Exploring a nanobody interface with a DUF3224 protein

The starting design is a 124-residue nanobody set against a DUF3224 domain-containing protein from Gammaproteobacteria. All structures and binding outcomes here are computational estimates, and none has been measured.

Target sequence: MQLSGSFEITLEPQQDEQSPAGRMLINKQYSGGLEGVGIGQMLSKRTEAGASVYAAIEEFEGKVNGKQGSFSLFHTGQMSASSQELNIMIVEGSGSGALEGITGTLAITQSGGAHAYTFEYSL

Starting nanobody, numbered sequentially along the chain: QVQLVESGGGLVQAGDSLRVSCAGSGFTKSLAVVGWFRQAPGKEREFVASITALGPPNYADSVRGRFTISRDNAESMMYLQMNSLKPEDTAVYYCAAAKKYRDPGEYPSQYDYWGQGTQVTVSS

Predicted starting complex, target first:
């Protein structure tokens, strides 16, 4: 099954004197095939060469093609000035409600401040 | 408290390049977004570019492909490299930052801290 749509993101830095890596709270508002909220935490690092990486755990609550439930996403990302490679997958066994047993992946395309996604899933 | 100071503005000819800089005391992990706006005489302050920890930089359509925003590793300096300058790029350029980022990040009201601005003038 494939769904698409967009999301709006909010980022809030989390101050931590002991942590050498950047830490952010992520809030997403999903529209389209996914309707709901994603709340996550991100760790990231940027190098002098301009490359960066991040890892995140995101908790989605809402509807997938009208089915209400929740699931967790695991993100990894590698970025440079000219490229972006993201791997985002549903954590096995994290589905609840009508989404129990859900598996899949999320692909994100960003153009300026606009975020589009394609969601591939199985129930 | 975050303080932002721009530098590097000046008078150049159409087609030239210019690099403006923003020095930020308190440019720290406590800022979610930094960016550039500009204001021409008699016009509203308009978005130029922004960068967060997540994803590629965002650019206004009018500058995409000509301008490049970047930050140094220490996160104490931000730059805007402006290539292929046009008379329409004439404006006061402002550095801006915010503690919380919210999409699309293109409105002045989404930014908490502002520099005093640096004048860029492009002659034809």
């Amino acid at each position: 099954m494939q769904l698409s749509g967009s999301f709006e993101i909010t980022l809030e830095p989390q101050q931590d004197e002991q942590s050498p890596a950047g830490r952010m709270l992520i809030n997403k508002q999903y529209s389209g095939g996914l309707e709901g909220v994603g709340i996550g935490q991100m760790l990231s690092k940027r190098t002098e060469a301009g490359a960066s990486v991040y890892a995140a755990i995101e908790e989605f609550e809402g509807k997938v093609n009208g089915k209400q439930g929740s699931f967790s996403l695991f993100h990894t990302g590698q970025m440079s000035a000219s490229s972006q490679e993201l791997n985002i997958m549903i954590v096995e066994g994290s589905g609840s409600g009508a989404l129990e047993g859900i598996t899949g992946t999320l692909a994100i395309t960003q153009s300026g401040g606009a975020h589009a996604y394609t969601f591939e899933y199985s129930l | 408290q975050v303080q932002l100071v721009e530098s590097g503005g000046g008078l150049v000819q159409a087609g030239d390049s210019l690099r403006v800089s923003c020095a930020g005391s308190g440019f720290t992990k406590s800022l979610a977004v930094v960016g550039w706006f500009r204001q021409a005489p008699g016009k509203e302050r308009e978005f130029v570019a922004s960068i967060t920890a997540l994803g590629p930089p965002n650019y206004a359509d009018s500058v995409r492909g000509r301008f490049t925003i970047s930050r140094d590793n220490a996160e104490s300096m931000m730059y805007l490299q402006m290539n292929s300058l046009k008379p329409e790029d004439t404006a006061v350029y402002y550095c801006a930052a915010a503690k919380k980022y919210r999409d699309p990040g293109e409105y002045p009201s989404q930014y908490d801290y502002w520099g005093q601005g640096t004048q860029v003038t492009v002659s034809s």

The nanobody's CDR3 runs alongside the target strand from Glu8 to Leu11. CDR2 rests on the target's Leu11, Met24, Met42 and Tyr54, CDR1 reaches Pro13 and Ser19, and framework Asn73 meets the target's Glu48. Each round alters the baseline, the best design so far. Substitutions always refer to the nanobody.

Round 1 makes K99I/Y101I/P104Y in CDR3. Lys99 grazes the target's Leu11 and Pro13, Tyr101 packs against Leu11 and pairs with its backbone, and Pro104 rests on target Gly113. Is binding diminished?

Prediction: Yes, greatly. No reliable pose emerges. Replacing a rigid proline with a bulky ring may disturb the loop, but the three effects cannot be separated.

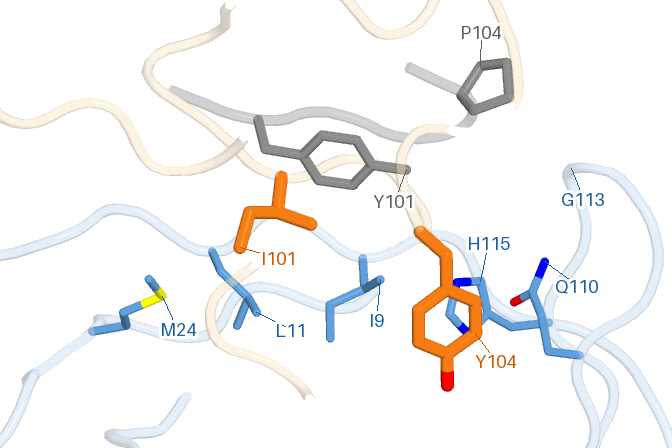
Y101I and P104Y near target Ile9, Leu11 and Gly113, with old side chains gray, new ones orange and target residues blue. Here and below, any dashes link polar atoms that lie close in one sampled model; a bond that most other predictions lack is treated as absent in the text.

Round 2 makes S30R/L31I/A53I. In CDR1, Ser30 and Leu31 only brush the target around Pro13, while CDR2's Ala53 sits against target Met24. How should this variant rank?

Prediction: About level with the baseline, which stays. Arg30 reaches the target's Gln15, and Ile53 adds Met42, Ser44 and Arg46. Touching more residues does not necessarily improve an interface.

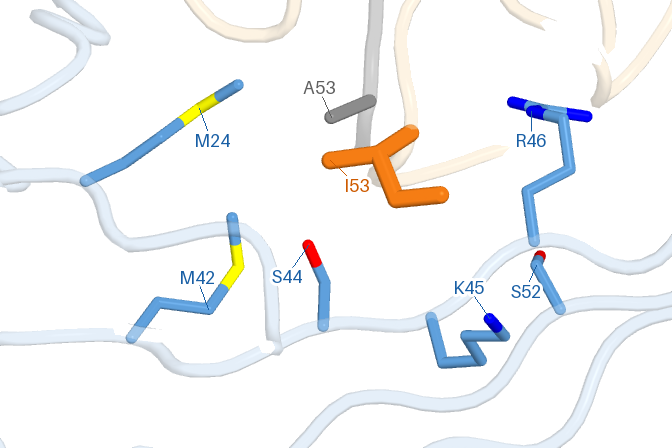
A53I beside target Met24, Met42, Ser44 and Arg46.

Round 3 makes T52Y. CDR2's Thr52 packs against target Leu11, and its backbone hydrogen-bonds to target Arg46. Is this an improvement?

Prediction: No, it is a large step backward, with no dependable pose. The ring probably needs more room than this position offers.

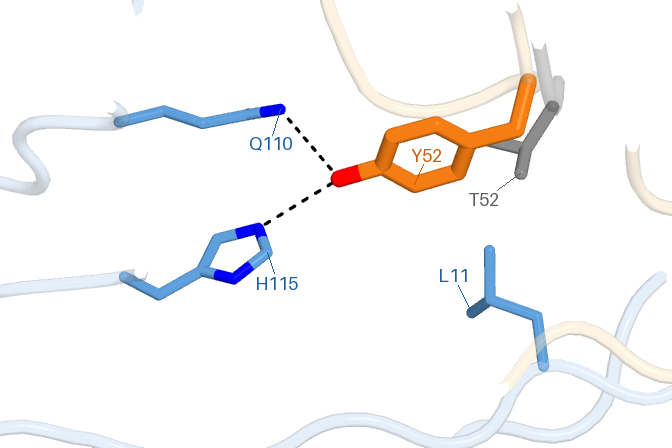
T52Y with target Leu11, Gln110 and His115.

Round 4 makes D103P. CDR3's Asp103 pairs backbones with target Ile9, packs against Glu8 and Ile9, and hydrogen-bonds to His115. Does binding weaken?

Prediction: Yes, severely, and the complex cannot be modelled with confidence. Proline lacks an amide hydrogen and restricts the backbone, which likely spoils pairing with the target strand.

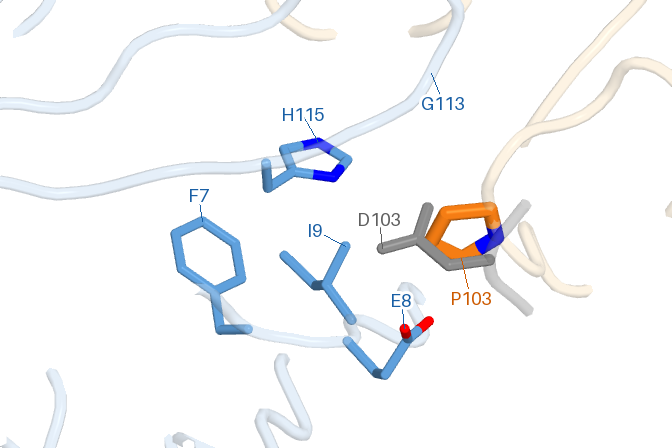
D103P near target Glu8, Ile9 and His115.

Round 5 makes L54I/Y101I/D103E. CDR2's Leu54 contacts the target's Leu11, Met42 and Tyr54, while Tyr101 and Asp103 hold the strand. Where does this variant rank?

Prediction: Below the baseline. Ile54 trades target Leu11 for Met79. Both backbone pairings survive, but Glu103 lacks aspartate's bond to target His115 and its additional bond to Ile9. A longer side chain may fit poorly there, though no substitution is isolated.

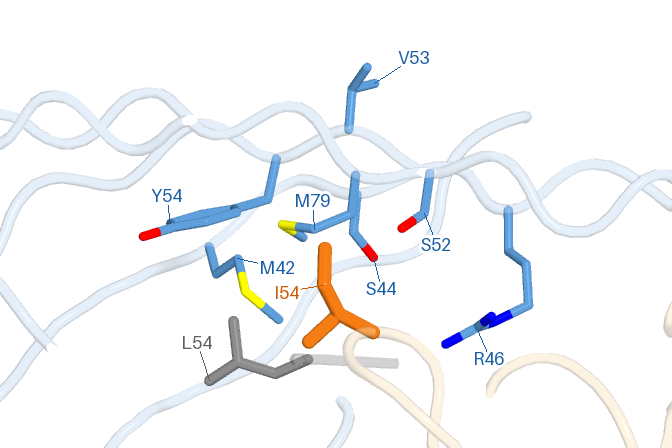
L54I among target Met42, Tyr54 and Met79.

Round 6 makes L54Y alone, replacing that same leucine on the target's hydrophobic patch. Is it an improvement?

Prediction: No, it is on par, and the baseline stands. The new ring keeps target Met42 and Tyr54 and exchanges Leu11 for Met79, while the nanobody's Lys100 gains a salt bridge to target Glu12. An aromatic side chain apparently fits here.

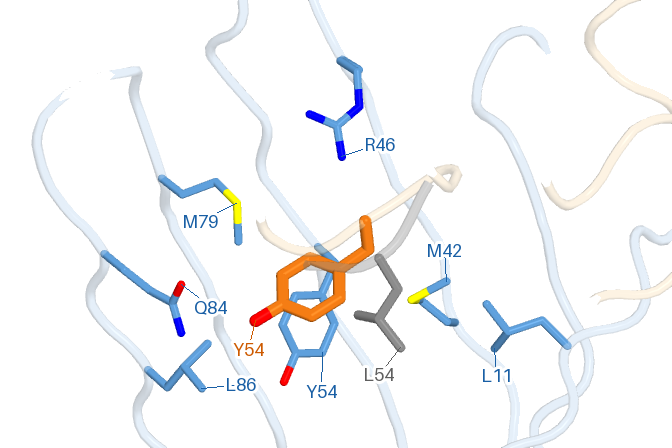
L54Y with target Leu11, Met42, Tyr54 and Met79.

Round 7 makes S30R/Y101W/R102Y. Ser30 lies at the interface's edge, Tyr101 covers target Leu11, and Arg102 skims target Ile9 and Thr10. Is binding diminished?

Prediction: Yes, sharply, leaving no credible pose. S30R was tolerated in round 2, so suspicion falls on CDR3, where the larger tryptophan may crowd the strand.

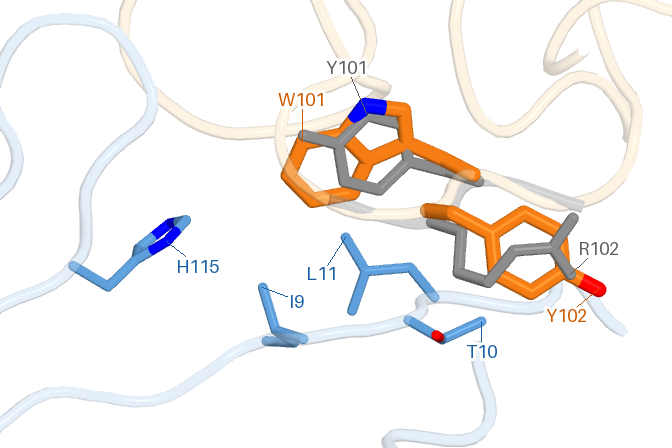
Y101W and R102Y along target Ile9, Thr10 and Leu11.

Round 8 makes D103S, replacing the aspartate that touches target Glu8, Ile9 and His115. How should it rank?

Prediction: Above the baseline, so D103S is carried forward. Ser103 keeps the hydrogen bonds to target Ile9 while giving up His115, and the nanobody's Asp72 now meets target Glu48. A small, neutral side chain may preserve the pairing while removing repulsion from the target's acidic Glu8.

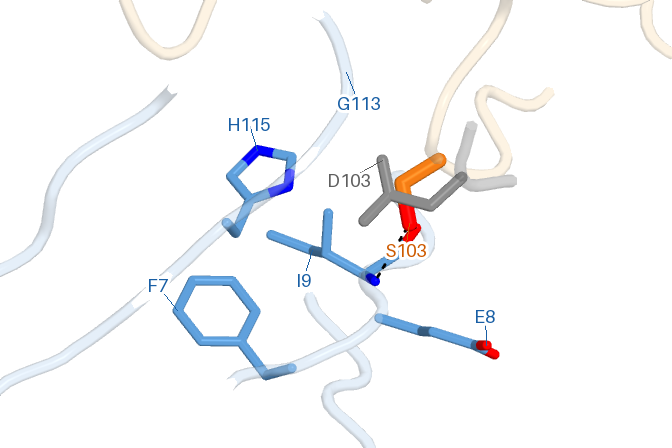
D103S beside target Glu8, Ile9 and His115.

Round 9 makes K29R/N58D/K99L. In the new baseline, Lys29 has no lasting contact and Lys99 has only slight ones. CDR2's Asn58 packs against target Gly112 and hydrogen-bonds to the Gly113 backbone. Is this an improvement?

Prediction: No, it is a step backward. Arg29 reaches target Gln15 and Leu99 stays marginal, while Asp58 loses the Gly113 bond. Unlike asparagine, aspartate normally cannot donate a side-chain hydrogen bond, which may contribute.

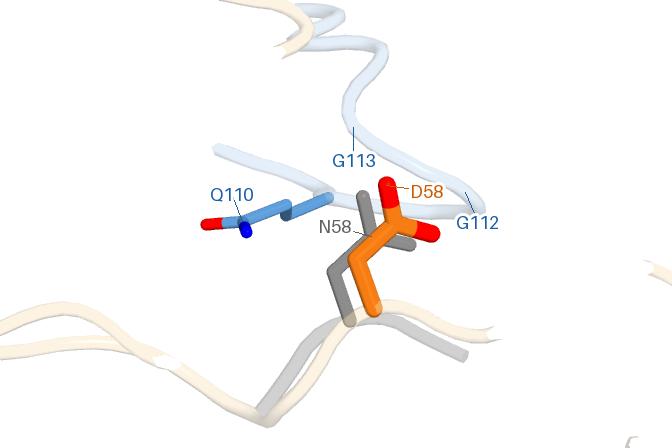
N58D near target Gln110, Gly112 and Gly113.

Round 10 makes P56N. CDR2's Pro56 leans on target Gln110. Does binding suffer?

Prediction: Yes, it is diminished. Asn56 finds no stable partner, the pose shifts, and the nanobody's Ile51, Thr52 and Gly55 lose their contacts with target Arg46. Proline probably holds the turn in a shape that presents its backbone to that arginine.

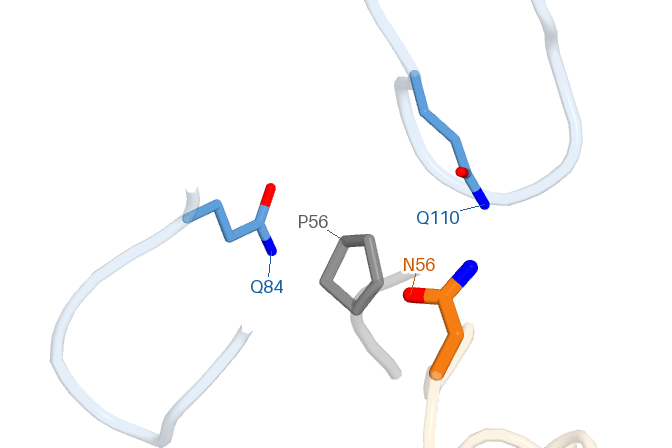
P56N with target Gln84 and Gln110.

Round 11 makes P56N/N58D/R102T, replacing the residues against target Gln110, Gly112 and Gly113, and the arginine skimming Thr10. Where does it rank?

Prediction: Below the baseline. Thr102 hydrogen-bonds to target Thr10, and Asp58 keeps the Gly113 bond this time, so aspartate does not rule it out. The pose shifts again and Thr52 releases target Arg46, consistent with the proline shaping CDR2.

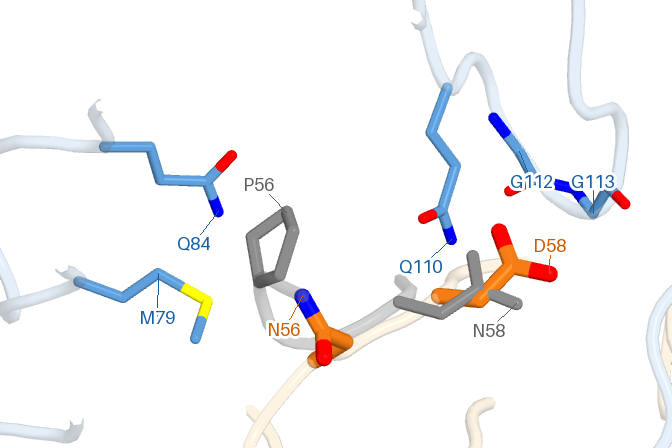
P56N and N58D near target Met79, Gln84, Gly112 and Gly113.

Round 12 makes I51T/L54F/R102Y. CDR2's Ile51 packs against target Arg46, Leu54 sits on target Leu11, Met42 and Tyr54, and Arg102 scarcely meets the strand. Is this an improvement?

Prediction: Yes, and all three substitutions join the baseline. Phe54 settles among the target's Ser52, Val53, Tyr54, Gly77, Gln78, Met79 and Leu86. Tyr102 packs against target Thr10, Lys100 forms the Glu12 salt bridge, and Thr51 loosens its contact with Arg46. Phenylalanine may suit this largely nonpolar pocket because it has no hydroxyl to bury, as tyrosine does, but the gain belongs to the trio.

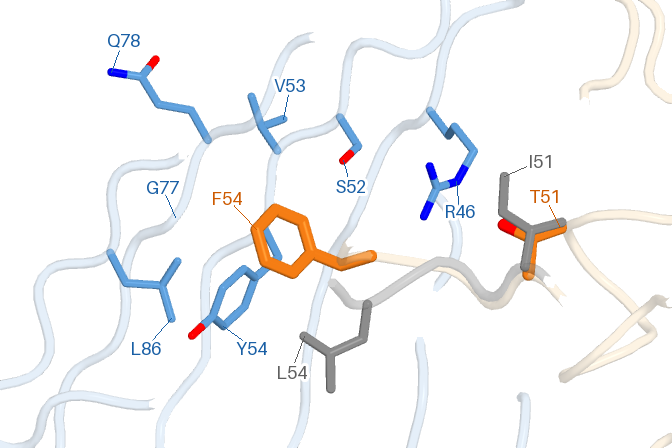
L54F and I51T with target Arg46, Val53, Tyr54 and Leu86.

Round 13 makes A32M. CDR1's Ala32 nestles against target Leu11 and Pro13. Is binding diminished?

Prediction: Yes, greatly. Met32 adds target Met24, but the hydrogen bonds from Lys29 to target Ser19 and from Thr52 to target Arg46 disappear. The longer side chain probably wedges a snug interface apart.

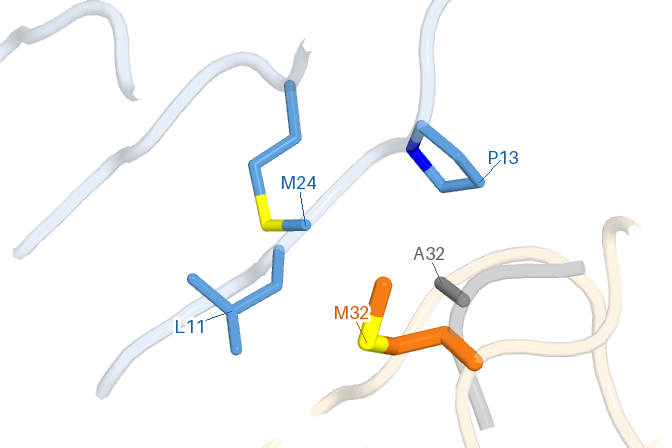
A32M against target Leu11, Pro13 and Met24.

Round 14 makes P56I/K100G/Y102M. Pro56 now contacts target Met79 and Gln110, Lys100 pairs with target Glu12, and Tyr102 covers target Thr10. How should it rank?

Prediction: Far below the baseline, with no trustworthy pose. Losing the proline and introducing glycine may loosen both loops, while also removing the salt bridge.

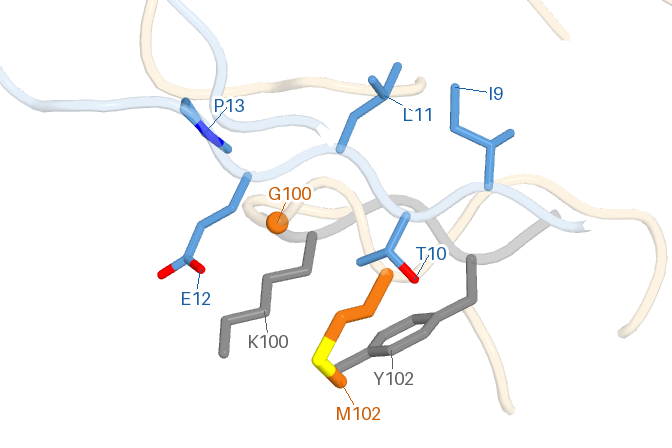
Y102M and K100G laid onto the baseline pose, beside target Thr10, Leu11 and Glu12.

Round 15 makes K29Y/T52Y/G55L. Lys29 hydrogen-bonds to the backbone of target Ser19, and the backbones of Thr52 and Gly55 bond to target Arg46. Is this an improvement?

Prediction: No, it is a major setback. All three bonds vanish. Tyr29 meets target Gly22, the new CDR2 side chains make only glancing contacts, and Phe54 partly leaves its pocket. Added bulk likely displaces CDR2, in keeping with round 3.

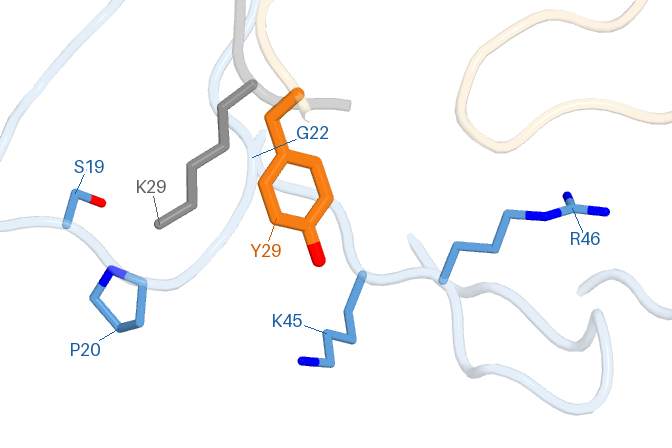
K29Y near target Ser19, Pro20 and Gly22.

The best design is that of round 12, carrying I51T/L54F/R102Y/D103S. It is predicted to bind far better than the start, with moderate confidence in the modelled interface.

Final sequence: QVQLVESGGGLVQAGDSLRVSCAGSGFTKSLAVVGWFRQAPGKEREFVASTTAFGPPNYADSVRGRFTISRDNAESMMYLQMNSLKPEDTAVYYCAAAKKYYSPGEYPSQYDYWGQGTQVTVSS

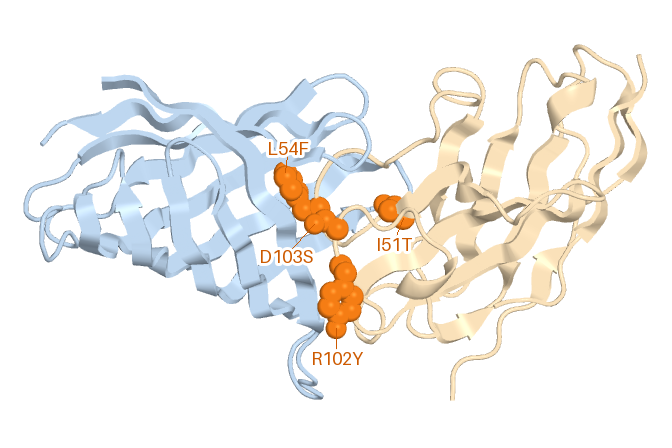
The final complex, with the target pale blue, the nanobody pale orange and side chains that differ from the start as orange spheres.

The predictions favor a binder that pairs backbones with the target's Ile9 and Leu11 through positions 103 and 101, with a small, neutral serine at 103. The best design also places Tyr102 over target Thr10, Lys100 beside target Glu12 and Phe54 in the pocket around target Tyr54, Met79 and Leu86, though none of these is tested alone. The models prefer a compact CDR2 turn, with Thr52 and Gly55 offering their backbones to target Arg46 and Pro56 apparently bracing them. They argue against bulk at 32 or 52, proline at 103, replacing Pro56, and gaining contacts at the cost of backbone hydrogen bonds.